# Designing a minibinder for a bacterial cytidyltransferase-like protein

The target is a bacterial protein containing a cytidyltransferase-like domain. Its site combines a helix end and the following loop with an exposed strand and neighbouring loops.

Target sequence: MKTALIFGVFDKLHKGHFDLFNQIKNQGFNISVCLALDEVVKYRKGQTPIQSFNERKQALESTDGINKVVAGDKQEGTFGAIKSEDPDVIAIGYDQIELSRAIEKWLKDKQINIPLIFLRAFEPQKYKSSLLRN

Starting minibinder, 64 residues: MKEFYFEAPGYRYRVRVDADEPFSLKFPDKSFKNLADVIDALKDLLKEQFKGKKVFIPYIELIR

Initially, the binder's helix rests against target Q27, G28, F29 and K2, while its third strand pairs with target L116 to F118. All structures and outcomes here come from computation, not experiment. Each mutant carries replacements in the binder and is compared with the parent sequence, the best design so far.

Mutant 1. Y13K with A36L gives a large predicted loss. In the parent, strand residue Y13 hydrogen-bonds to target Q27, and helix residue A36 fits against target K2, G28 and F29. The mutant has no reliable pose. Leucine may crowd a space suited to alanine, or lysine may poorly replace the ring.

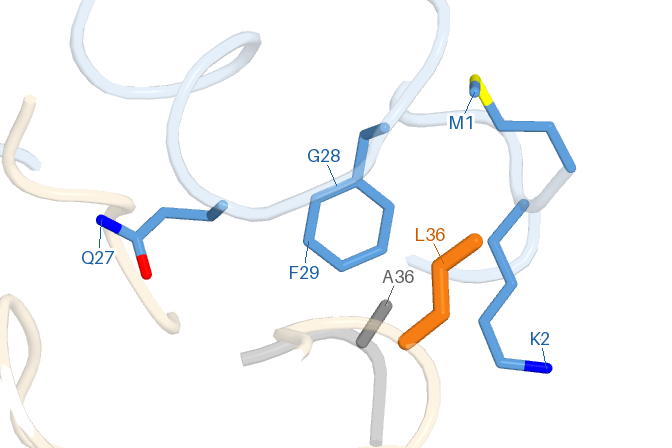
A36L is overlaid on the parent's pose near target K2, Q27, G28 and F29, with the old side chain gray, the new one orange and target residues blue. Each close-up shows one of several predicted models, with close polar atoms joined by dashes; only those that persist from model to model count as bonds in the text.

Mutant 2. D40Y and I60W bring a predicted loss. Helix residue D40 forms a salt bridge with target K2, while I60 pairs with the target strand and touches its I117. Tyrosine cannot supply the charge and tryptophan may be too bulky, but the new pose is too uncertain to tell.

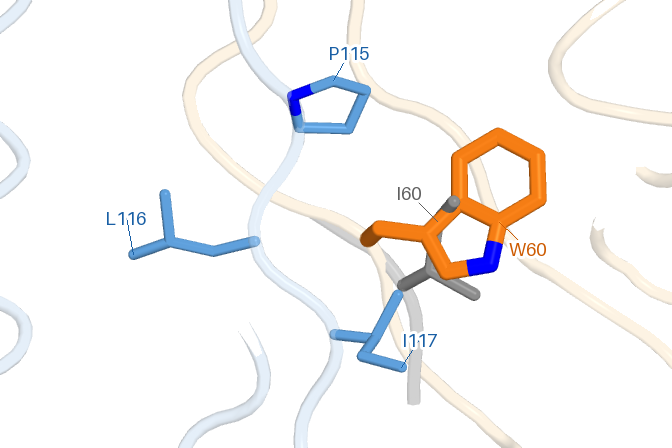
I60W is shown with target P115, L116 and I117.

Mutant 3. P9N plus L62Y yields a predicted gain. Loop position 9, previously without a steady contact, now hydrogen-bonds to the backbone of target N26. Y62 keeps the backbone bond to target F118 and adds packing on target R120, plausibly because a ring lies well against arginine. Binder Y11 also shifts from target Q27 to R120. Both replacements enter the parent sequence.

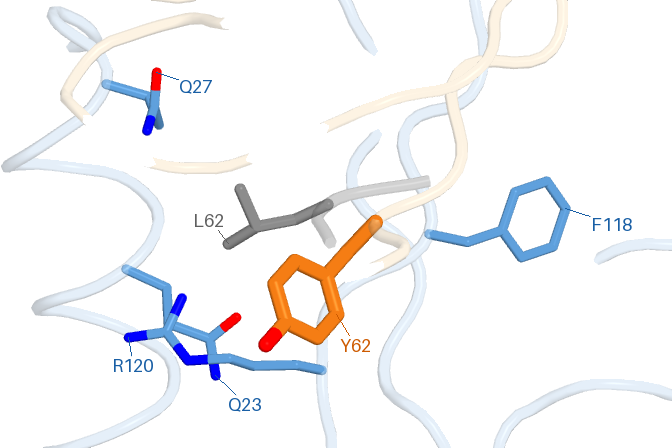
L62Y is shown with target Q23, Q27, F118 and R120.

Mutant 4. N9S with I60E causes a large predicted loss, and the binder cannot be placed reliably. Serine may be too short to reach target N26 as asparagine does. Glutamate would put a charge where I60 meets the nonpolar target I117.

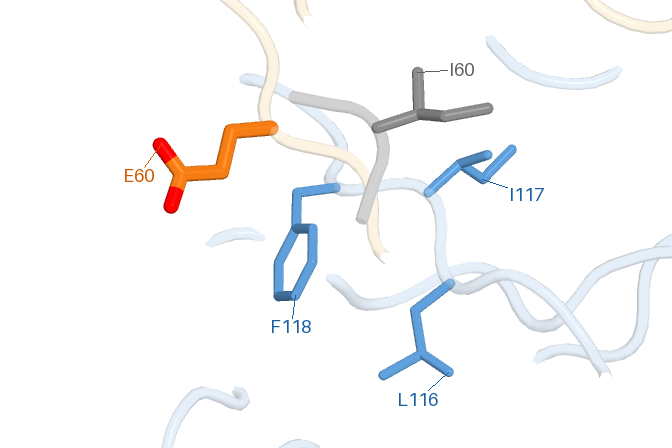
I60E is shown with target L116, I117 and F118.

Mutant 5. For N34D and L35K, the predicted loss is large. Loop residue N34 touches target Q27, and L35, at the start of the helix, lies against target Q27, F29 and I117. No dependable pose emerges. Partly burying a lysine on this patch is a likely cost, though the aspartate may contribute.

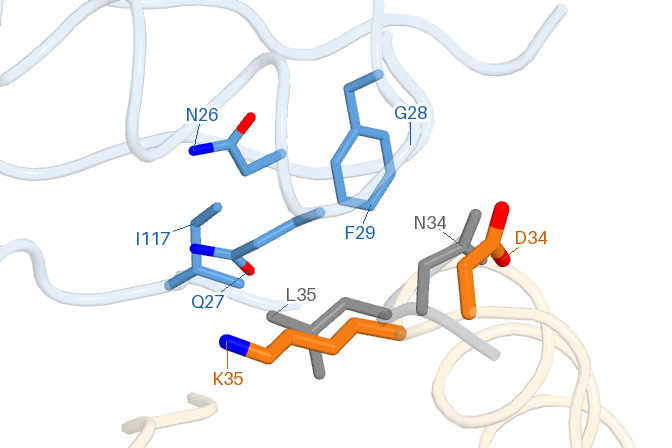
L35K and N34D are shown with target N26, Q27, G28, F29 and I117.

Mutant 6. L35G and Y62H produce a large predicted loss. Glycine retains a backbone bond to target Q27 but gives up all of leucine's packing. H62 only grazes target F118, losing the strand pairing and the contact with target R120. Binder N9 and Y11 lose their contacts too, so both ends of the interface appear to loosen.

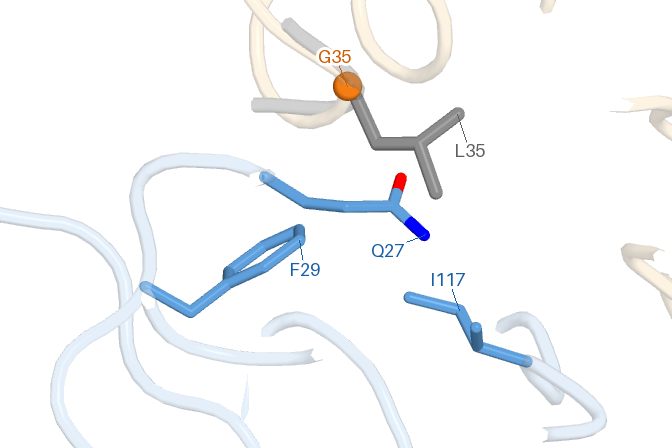
L35G is shown with target Q27, F29 and I117.

Mutant 7. A8T with D40W is a predicted loss. Position 8, on the first strand, only brushes target Q27 before and after. W40 rests on target K2 but cannot form the salt bridge, and binder I39 loses contact with target K2 and F29. As with D40Y, the missing charge may matter.

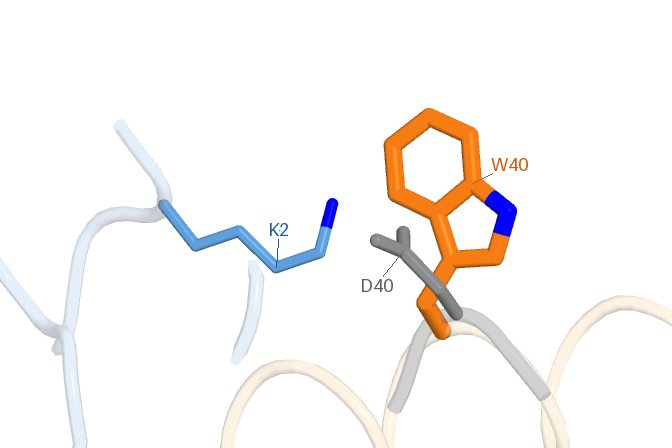
D40W is shown with target K2.

Mutant 8. A large predicted loss follows N34G and I60Y, with no trustworthy pose. Glycine removes the side chain that meets target Q27. Tryptophan, glutamate and tyrosine at position 60 have now all accompanied losses, suggesting that the space beside target I117 suits a compact nonpolar residue, although none is tested alone.

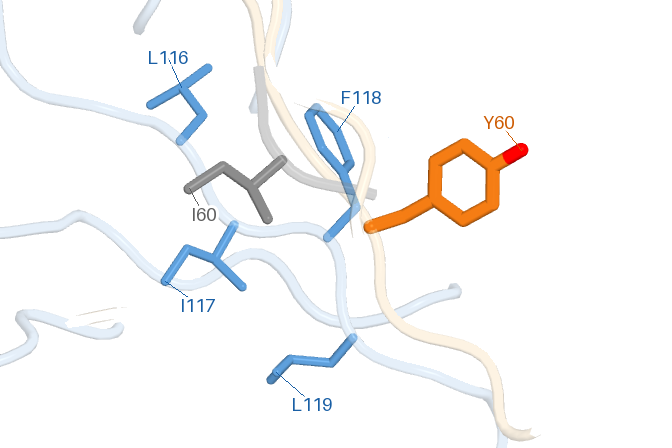
I60Y is overlaid on the parent's pose near target L116, I117, F118 and L119.

Mutant 9. K33D with P58D leads to a large predicted loss. Loop residue K33 has no steady target contact, whereas P58 touches target P115 and pairs with target L116. The mutant's placement is uncertain. Aspartate favors strands poorly and might be repelled by nearby target E104.

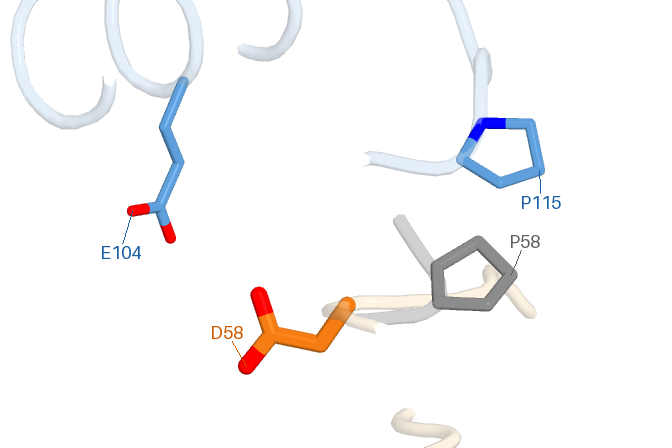
P58D is overlaid on the parent's pose near target E104 and P115.

Mutant 10. Y13W and Y59S give a predicted gain. W13 trades a hydrogen bond to target Q27 for packing against it. On the third strand, S59 still touches target F118 but gives up tyrosine's hydrogen bond to target E104 and its packing on E104 and L116. Contacts alone do not explain the gain; the broader ring at 13 or reduced bulk at 59 may help. Both join the parent sequence.

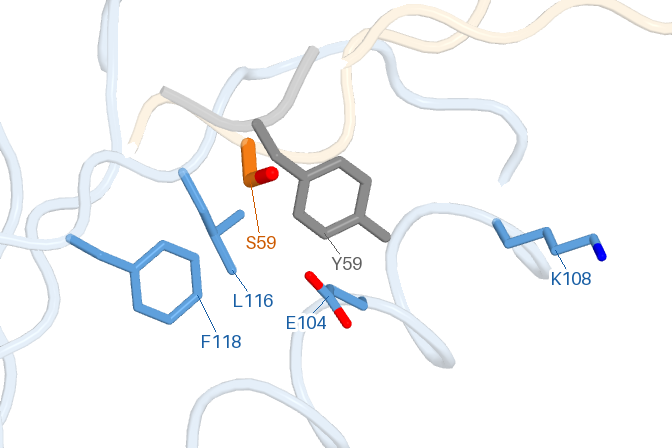
Y59S is shown with target E104, K108, L116 and F118.

Mutant 11. With A8Y and I57Y comes a large predicted loss. Y8 finds no steady contact. Strand residue Y57 keeps the backbone bond to target N113 and adds packing on target P115. However, binder N9, Y11 and W13 lose their contacts with target N26, R120 and Q27, respectively. The added bulk may displace the binder's sheet.

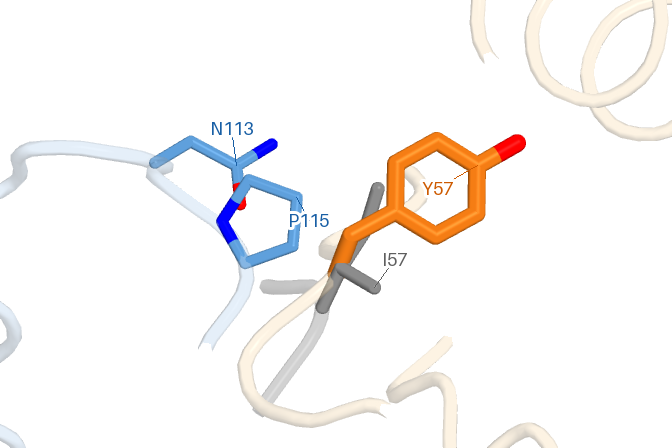
I57Y is shown with target N113 and P115.

Mutant 12. E48K with P58K delivers a large predicted gain. Helix position 48 has no steady target contact either way. P58 only grazes target L116 in this parent, but K58 makes a backbone hydrogen bond with it, and binder F56 and S59 gain packing on target N113 and L116. Lysine probably permits a more regular strand than proline. Its charge may also suit target E104 better than aspartate's, though no salt bridge appears. Binder L35 loses target I117, yet the pair prevails and is carried forward.

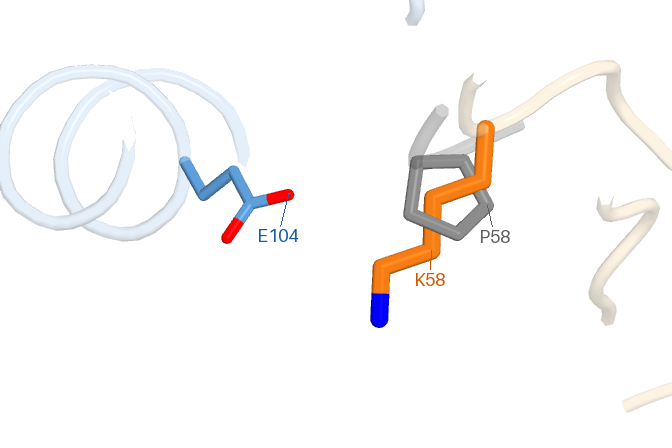
P58K is shown with target E104.

Mutant 13. A8E and L35K incur a large predicted loss, leaving no reliable pose. A8 makes little contact, but L35 covers target Q27 and F29. Lysine at 35 now features in losses with different partners, strengthening the inference that this position needs a nonpolar side chain.

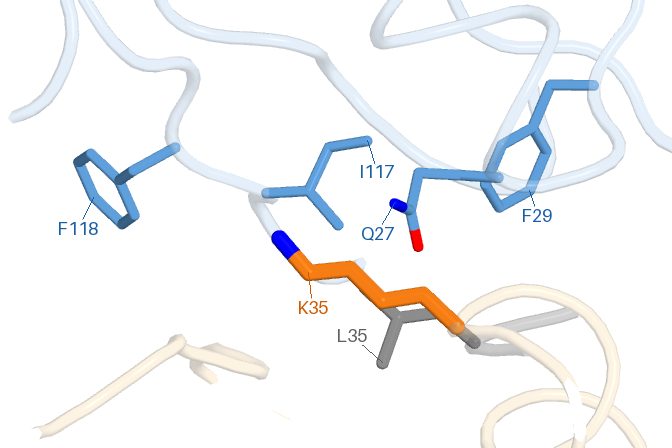
L35K is shown with target Q27, F29, I117 and F118.

Mutant 14. Y11Q with I57V leaves the prediction essentially unchanged. On the second strand, Q11 exchanges tyrosine's contacts with target R120 for a hydrogen bond to target Q27. V57 touches target P115 as isoleucine does. Both positions seem to allow some latitude, and the parent sequence stays.

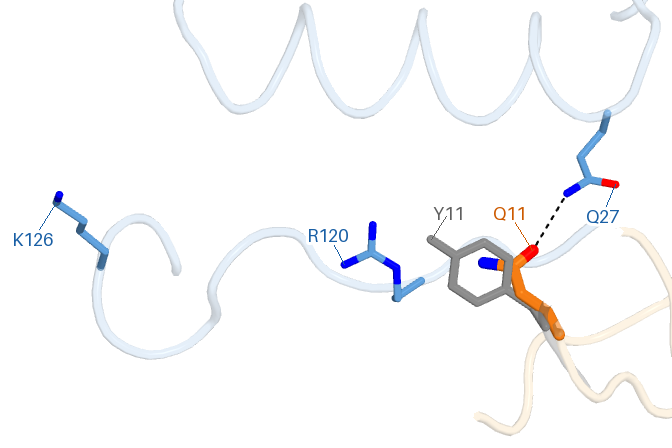
Y11Q is shown with target Q27, R120 and K126.

Mutant 15. I57L and E61F result in a large predicted loss. These strand positions still touch target P115 and F118, respectively, so the contacts offer no explanation. Leucine lacks the β-branching that favors strands, and phenylalanine replaces a charge with a nonpolar ring; either could be responsible.

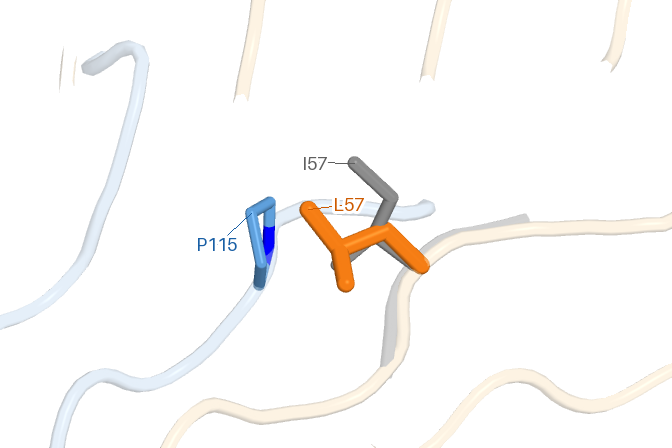
I57L is shown with target P115.

Mutant 16. F56Y plus I57V shows no appreciable predicted change, and neither is kept. Strand residue Y56 meets target N113 as phenylalanine does, and V57 stays on target P115. Valine's second neutral result, set against the losses involving leucine and tyrosine, suggests a preference for β-branching at 57.

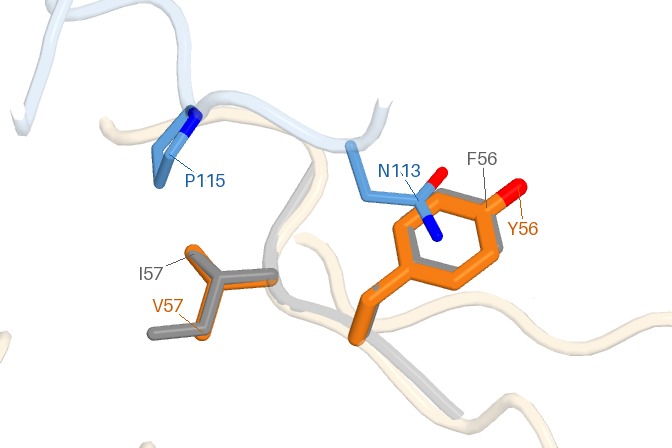
I57V and F56Y are shown with target N113 and P115.

Mutant 17. N34H with S59Y registers a predicted loss. H34 touches target G28 as well as Q27. Y59 recovers its hydrogen bond to target E104 but lacks serine's contact with target L116. Together with mutant 10, this hints that serine suits position 59 better, although the histidine may share the cost.

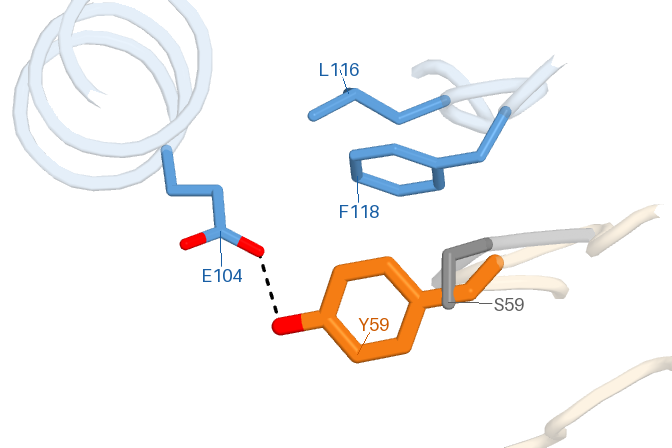
S59Y is shown with target E104, L116 and F118.

The best design is mutant 12, which carries P9N, Y13W, E48K, P58K, Y59S and L62Y. It represents a large predicted gain over the start, with a confidently modelled interface.

Final sequence: MKEFYFEANGYRWRVRVDADEPFSLKFPDKSFKNLADVIDALKDLLKKQFKGKKVFIKSIEYIR

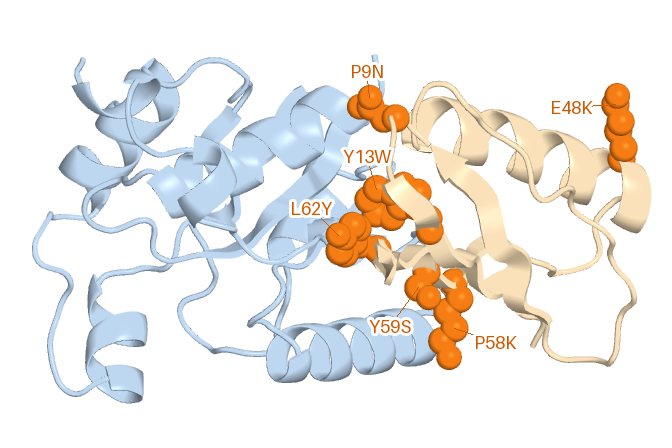
The final complex has the target in pale blue, the binder in pale orange and the side chains that differ from the start as orange spheres.

Against this target, the predictions favor a binder strand whose positions 58, 60 and 62 pair with the backbone of target L116 and F118. They favor isoleucine or valine at 57, lysine at 58, a small residue at 59, isoleucine at 60 and tyrosine at 62 against target R120. At the other patch, the favored binder residues are N9 reaching target N26, W13 on target Q27, nonpolar L35 and small A36 over target F29, and acidic D40 opposite target K2.

The predictions argue against lysine or glycine at binder position 35, aromatic residues at 40, aspartate at 58, and bulk or charge at 60. Because the replacements come in pairs, each single-position preference remains an inference.